Biochemist: The target is L-rhamnose mutarotase from Actinomycetes, or possibly one domain of it: MKNHAFTIRLKDEAAAEKYIALHREVWPEIVGPGGALDTIGVRKLQIFHIDPLTLFMYVEAEDHFEPVRDFLRANDLHPRVQEWDDMMHADGGLLERHPGNDGKLNWAPMRRIHHVDFTGVLPDLEDE

The starting binder is a nanobody, numbered sequentially along its chain: EVQLVESGGGLVQAGGSLRLSCVASGIISDDAVLAWYRQPPGNERDWVATIFREPTFYADSVKGRFTVSRDNAKNTLYLQMNSLEPEDTATYYCWDSDRRIWGQGTLVTVSS

Modelled complex:
């Protein structure tokens, strides 16, 4: 099991309101059992909203999971997953695009600087 | 260059069955996302089914009637189509998501 953390910005406050509203009930093709996130090996996913425009995403996933590869593959599992991704990341979508990320993960990876785990063995850390 | 070649299409009566094959000219990764699409005459290409490792996904219109499978040793993707209806008439295409390539298509015609 490996941990991943990401950050991204919303385009504006109207986008923030819509983003939060959509996440009250994310589509079953994405988050349901046998959906895209389950299929690519995601085991926990949490998104936090900080101030009007900043998001933080925490992911726990199987060891074989690679964020850039597997989030992109998720979009190809069911057309509804690609529709959701377009609402978030396409031109006119809710999230800011990072320059130079064409065809890649738009979320920015974060480096973990501290970890404590009382429930099990620590995941292996990989230098990037 | 990997190419995808579909086969197994033809004319079938409503209620009948067909099995489509899609053979790749090179090795397809065990992790490849592979799919079937279909294009009814005069219409856009519609998604039919996807396979990624063991998990499979189906369009609502084909659930329970169609089964996608793969044979990695033969670099072959299959679509078993049962209980065919005239609405299933289309050119069927296989798709390799990692390479972003289509096959040339195989025509399925379902008569009343």
């Amino acid at each position: 099991m490996k941990n991943h953390a990401f950050t991204i910005r919303l385009k504006d406050e109207a986008a923030a309101e819509k983003y939060i509203a959509l996440h009250r009930e994310v589509w079953p093709e994405i988050v349901g059992p046998g959906g895209a996130l389950d299929t690519i090996g995601v085991r926990k996913l949490q998104i936090f909203h900080i101030d009007p425009l900043t998001l933080f995403m925490y992911v726990e996933a199987e060891d074989h999971f690679e964020p850039v590869r597997d989030f992109l593959r998720a979009n190809d599992l069911h057309p509804r997953v690609q529709e959701w991704d377009d609402m978030m990341h396409a031109d006119g979508g809710l999230l800011e695009r990072h320059p130079g990320n064409d065809g890649k993960l738009n979320w920015a990876p974060m480096r973990r600087i501290h970890h404590v785990d009382f429930t099990g063995v620590l995941p292996d850390l990989e230098d990037e | 260059e990997v190419q995808l070649v579909e086969s197994g299409g033809g004319l079938v009566q409503a209620g009948g069955s067909l099995r489509l094959s899609c053979v790749a000219s090179g090795i397809i990764s065990d992790d490849a996302v592979l799919a079937w699409y279909r294009q009814p005459p005069g219409n856009e290409r519609d998604w039919v089914a996807t396979i990624f490792r063991e998990p499979t996904f189906y369009a609502d219109s084909v659930k329970g009637r169609f089964t996608v499978s793969r044979d990695n040793a033969k670099n072959t993707l299959y679509l078993q189509m049962n209980s065919l209806e005239p609405e299933d008439t289309a050119t069927y295409y296989c798709w390799d998501s990692d390479r972003r390539i289509w096959g040339q298509g195989t025509l399925v015609t379902v008569s009343s």

Where does it sit?

Structural biologist: On a mostly helical patch that includes the target's Thr39, Ile40, Arg73, Asp76 and Leu77. The nanobody's Val33, Thr50, Phe52 and Phe57 gather around Leu77, while CDR3 forms salt bridges with Arg73 and Asp76. All structures and binding effects here are computed, not measured, and may be mistaken.

Biochemist: What does the mutation Thr50Trp do? This CDR2 threonine rests against the target's Leu77.

Structural biologist: The candidate is a far poorer predicted binder. No reliable pose emerges, probably because the large indole cannot fit where threonine does.

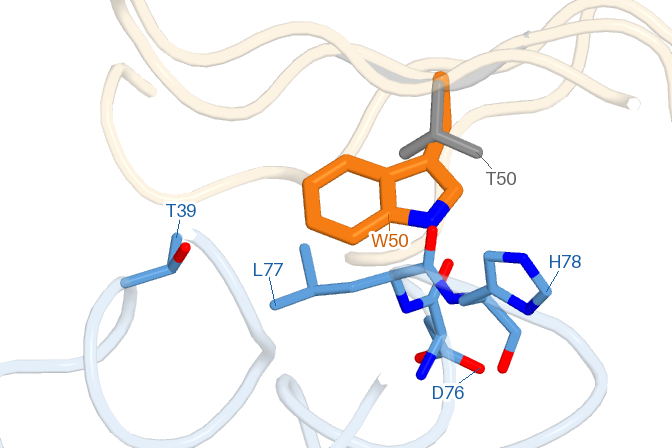
Thr50Trp laid onto the parent's pose near Thr39, Asp76, Leu77 and His78, with the old side chain gray, the new one orange and target residues blue. In every panel, a dashed line is a polar contact in that particular model; only those that persist from model to model count as bonds in the text.

Biochemist: And Ser97Gly, in CDR3? The serine touches and hydrogen-bonds to the target's Asp76.

Structural biologist: The calculation favors it, so it becomes the parent sequence. Glycine only grazes Asp76, but the binder's Trp95 now lies against that residue, and its Arg53 reaches the target's His64. Removing the side chain may let the nanobody settle closer.

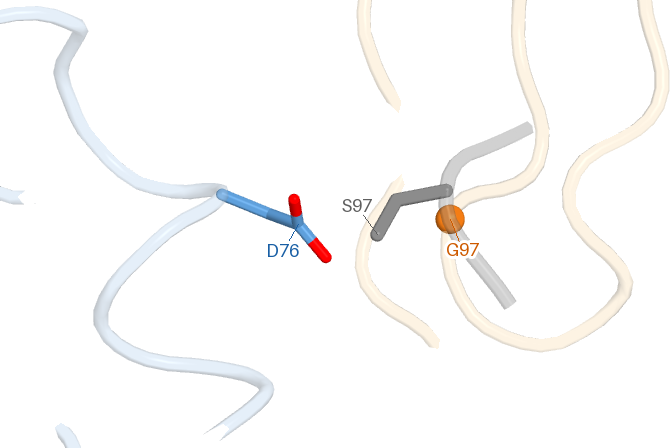
Ser97Gly beside the target's Asp76.

Biochemist: What about Glu54Arg, in CDR2, where the glutamate has no lasting target contact?

Structural biologist: It is predicted to weaken binding and is dropped. Arginine finds no steady partner either, so contacts don't explain this. Added positive charge near the target's arginines could be unwelcome.

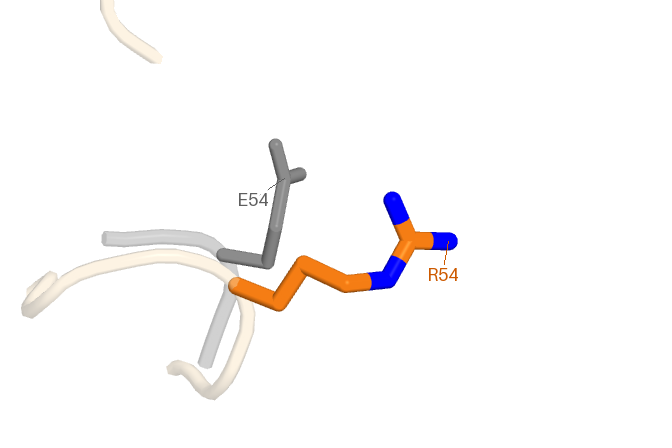
Glu54Arg, with no target residue close enough to draw.

Biochemist: Ala32 in CDR1 just brushes the target's Arg73. How does Ala32Ser fare?

Structural biologist: It is superior by the score and is carried forward. Serine still only brushes Arg73. The binder's Arg53 gains a hydrogen bond to the Thr39 backbone and stops packing on His64, while its Val33 loses Asp76 and its Phe52 loses Ile40. The benefit may come indirectly, from shifted loops.

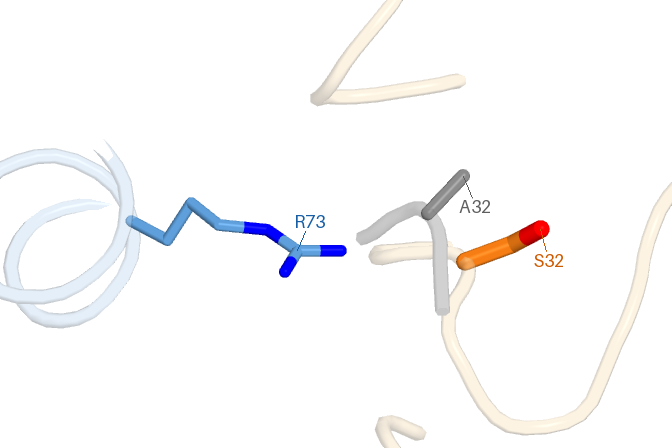
Ala32Ser near the target's Arg73.

Biochemist: Its neighbor Val33 lies against the target's Arg73 and Leu77. What happens with Val33Tyr?

Structural biologist: The calculation strongly disfavors it and yields no trustworthy pose. A tyrosine ring probably crowds the target helix.

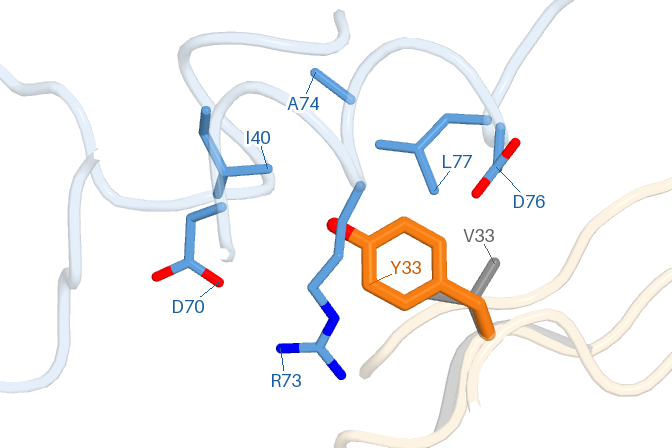
Val33Tyr laid onto the parent's pose, with the target's Ile40, Asp70, Arg73, Ala74, Asp76 and Leu77.

Biochemist: And Phe52Gln? That CDR2 ring contacts the target's Thr39, Arg73 and Leu77.

Structural biologist: It is predicted to weaken binding greatly, and the placement becomes uncertain. A polar amide is likely a poor substitute for the ring on this largely nonpolar surface.

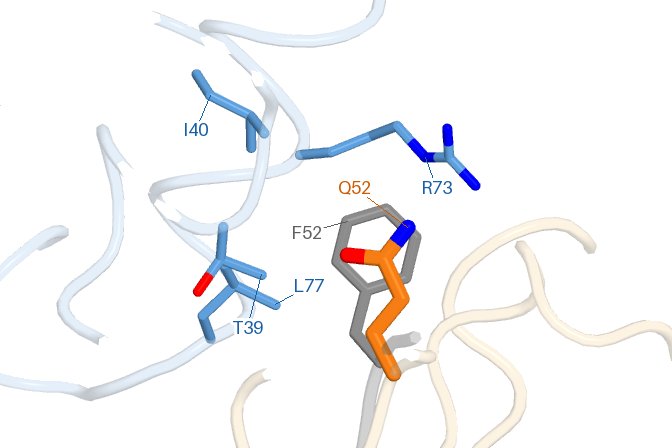
Phe52Gln laid onto the parent's pose, with the target's Thr39, Ile40, Arg73 and Leu77.

Biochemist: With Ser32 at the edge of the target's Arg73, what does Ser32Glu do?

Structural biologist: Predicted binding is about unchanged, and serine stays. Glutamate makes no steady contact, although the binder's Val33 regains Asp76. A nearby opposite charge does not guarantee a salt bridge.

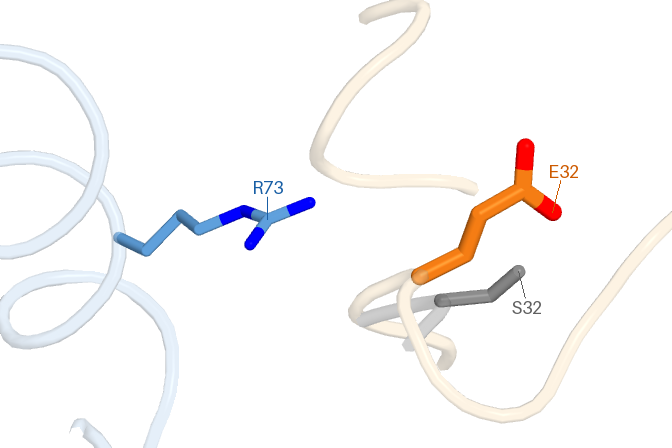
Ser32Glu near the target's Arg73.

Biochemist: Asp31 in CDR1 holds the target's Arg73 through a salt bridge and a backbone hydrogen bond. What about Asp31Ser?

Structural biologist: That candidate is far inferior by the score. The backbone bond survives, but the salt bridge goes, which is the likely cost. The binder's Arg53 also trades its Thr39 hydrogen bond for packing on His64.

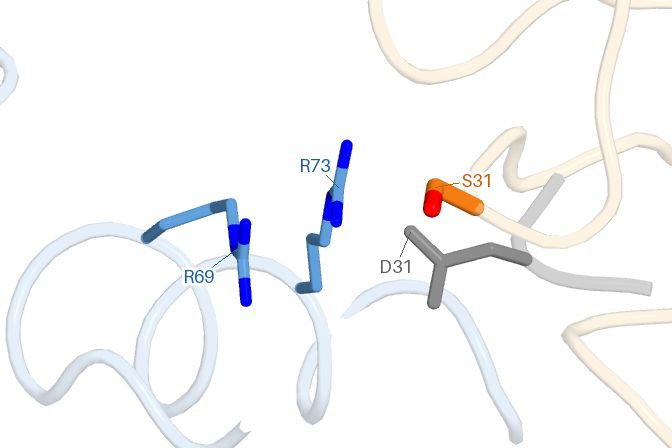
Asp31Ser with the target's Arg69 and Arg73.

Biochemist: How does Phe52Tyr compare, at the ring touching the target's Thr39, Arg73 and Leu77?

Structural biologist: It is a poorer predicted binder. Tyrosine keeps those contacts and adds a hydrogen bond to Arg73, but the binder's Arg53 loses its bond to Thr39. Accommodating the hydroxyl may cost more than it returns.

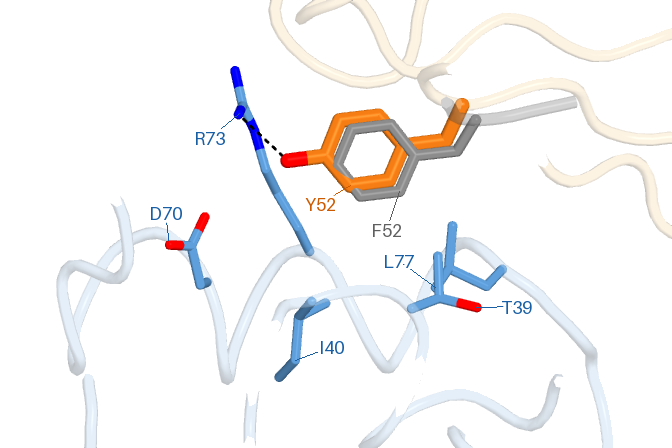
Phe52Tyr among the target's Thr39, Ile40, Asp70, Arg73 and Leu77.

Biochemist: And Gly97Tyr, where the glycine only grazes the target's Asp76?

Structural biologist: The calculation heavily disfavors it, giving no dependable pose. Together with glycine's advantage over serine, this suggests little room there, or a backbone that needs glycine's freedom.

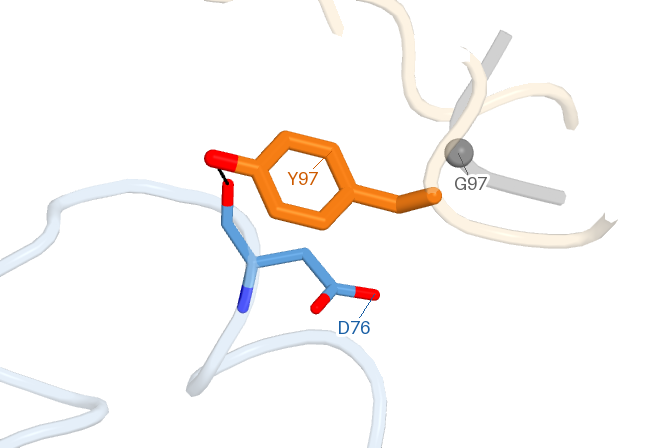
Gly97Tyr laid onto the parent's pose beside the target's Asp76.

Biochemist: Pro55 in CDR2 leans on the target's Thr39. What does Pro55Ala do?

Structural biologist: It is predicted to strengthen binding and joins the parent sequence. Alanine leans on Thr39 too, so the contacts offer no explanation. Perhaps the turn relaxes without proline's ring.

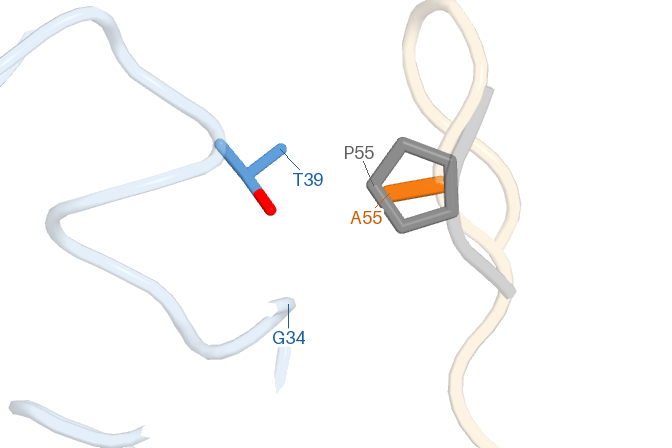
Pro55Ala near the target's Gly34 and Thr39.

Biochemist: In this parent, Asp31 still has its salt bridge and backbone bond to the target's Arg73. How does Asp31Ser fare here?

Structural biologist: It is inferior by the score, though less dramatically. Again only the backbone bond remains. The binder's Phe52 picks up Ile40 and its Arg53 packs on His64, but these apparently cannot replace the charge pair.

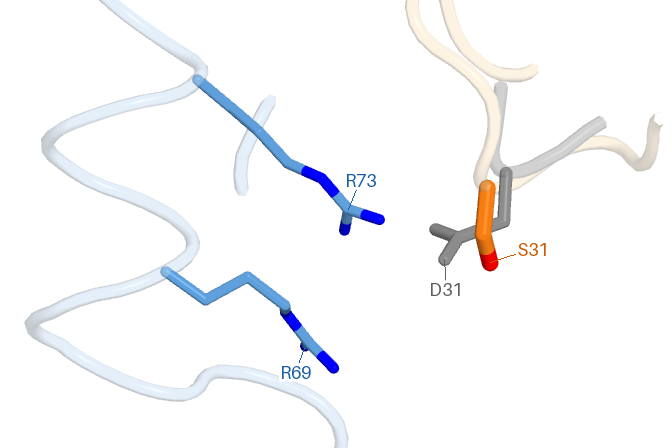
Asp31Ser in the Ala55 background, with the target's Arg69 and Arg73.

Biochemist: What about Phe52Met, replacing the ring that meets the target's Thr39, Arg73 and Leu77?

Structural biologist: The calculation rates it about level, so phenylalanine stays. Methionine keeps Thr39 and Leu77 and exchanges Arg73 for Ile40. The binder's Arg53 packs on His64 and moves away from the like-charged Arg69. A flexible nonpolar chain seems able to stand in for the ring.

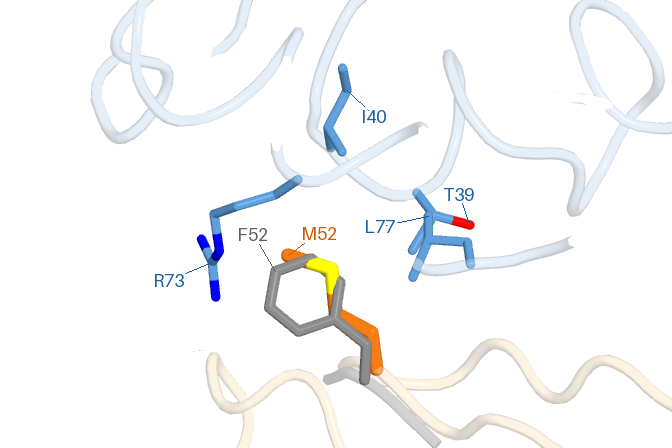
Phe52Met among the target's Thr39, Ile40, Arg73 and Leu77.

Biochemist: Thr50 now both touches the target's Leu77 and hydrogen-bonds to its backbone. And Thr50Ile?

Structural biologist: That is a much poorer predicted binder, without a credible pose. Like tryptophan, isoleucine is larger and lacks the hydroxyl, so crowding, the lost bond or both could be responsible.

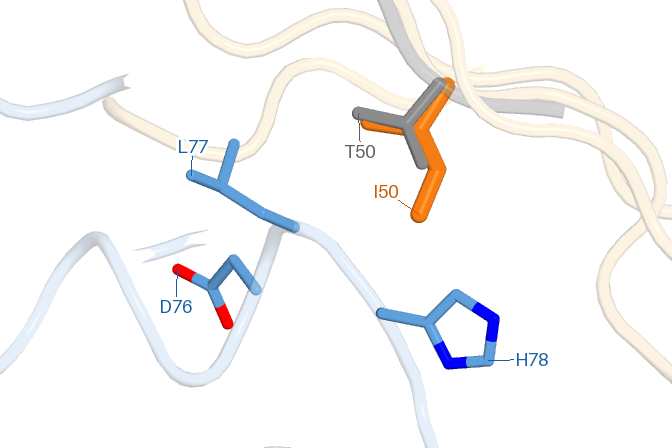
Thr50Ile laid onto the parent's pose, with the target's Asp76, Leu77 and His78.

Biochemist: Trp95 in CDR3 lies against the target's Asp76. What happens with Trp95Tyr?

Structural biologist: The mutation is disfavored by the calculation. Tyrosine keeps no steady target contact, presumably because its smaller ring falls short of Asp76.

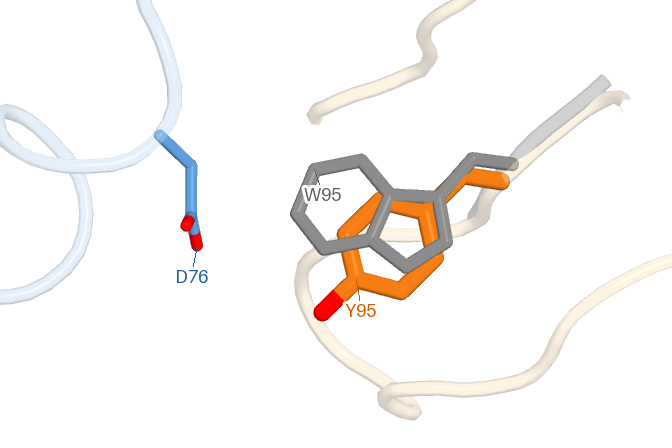
Trp95Tyr near the target's Asp76.

Biochemist: And Phe52Ile, again at the contact with the target's Thr39, Arg73 and Leu77?

Structural biologist: It is predicted to weaken binding. Isoleucine only skims those residues. The binder's Asp31 gains a salt bridge to Arg69 and its Arg53 moves away from that arginine, evidently without compensating. The branched chain probably lacks the reach of phenylalanine or methionine.

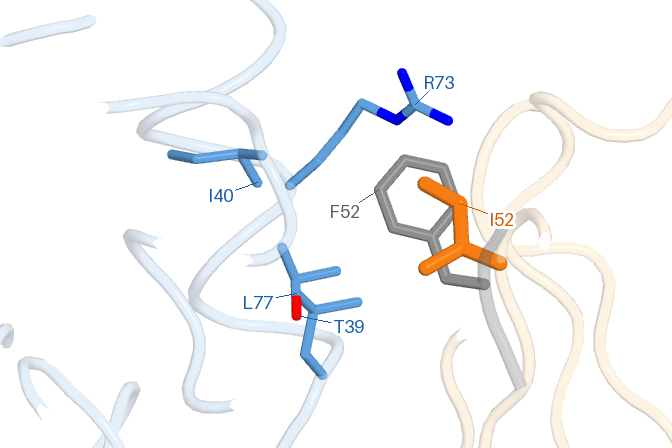
Phe52Ile among the target's Thr39, Ile40, Arg73 and Leu77.

Biochemist: Which design comes out best overall?

Structural biologist: The one carrying Ser97Gly, Ala32Ser and Pro55Ala. It is a far better predicted binder than the start, with a confidently modelled interface: EVQLVESGGGLVQAGGSLRLSCVASGIISDDSVLAWYRQPPGNERDWVATIFREATFYADSVKGRFTVSRDNAKNTLYLQMNSLEPEDTATYYCWDGDRRIWGQGTLVTVSS

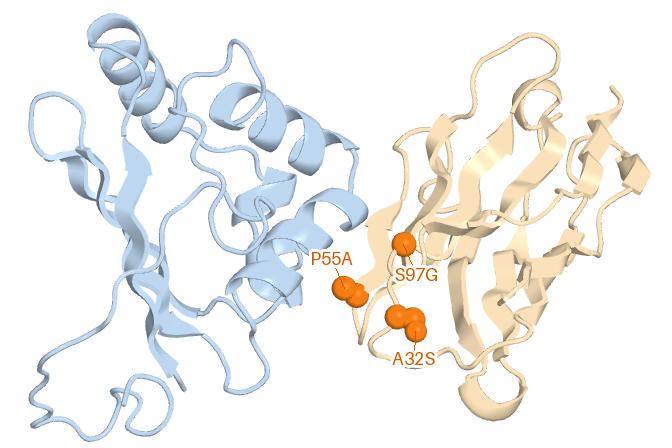
The whole final complex, target pale blue and binder pale orange, with side chains that differ from the start as orange spheres.

Biochemist: So what does this target want from a binder?

Structural biologist: The predictions favor a close-fitting cover over its Leu77 and Thr39. On the binder, that means compact Val33, Thr50 with its hydroxyl, and a nonpolar residue with enough reach at 52, either phenylalanine or methionine. Phe57 completes the cover and framework Trp47 meets the target's His78 and Pro79, though neither is varied here.

Around that cover, they favor the binder's Asp31 pairing with the target's Arg73 and Trp95 lying against Asp76. The modelled salt bridges from Asp98 to Arg73 and Arg100 to Asp76 persist, also untested. Small residues do best at the margins, with glycine at 97, alanine at 55 and serine at 32, where glutamate is also tolerated.

They disfavor added bulk at binder positions 33, 50 and 97, polar groups or a short branched chain at 52, a smaller ring at 95, arginine at 54, and loss of the negative charge at 31.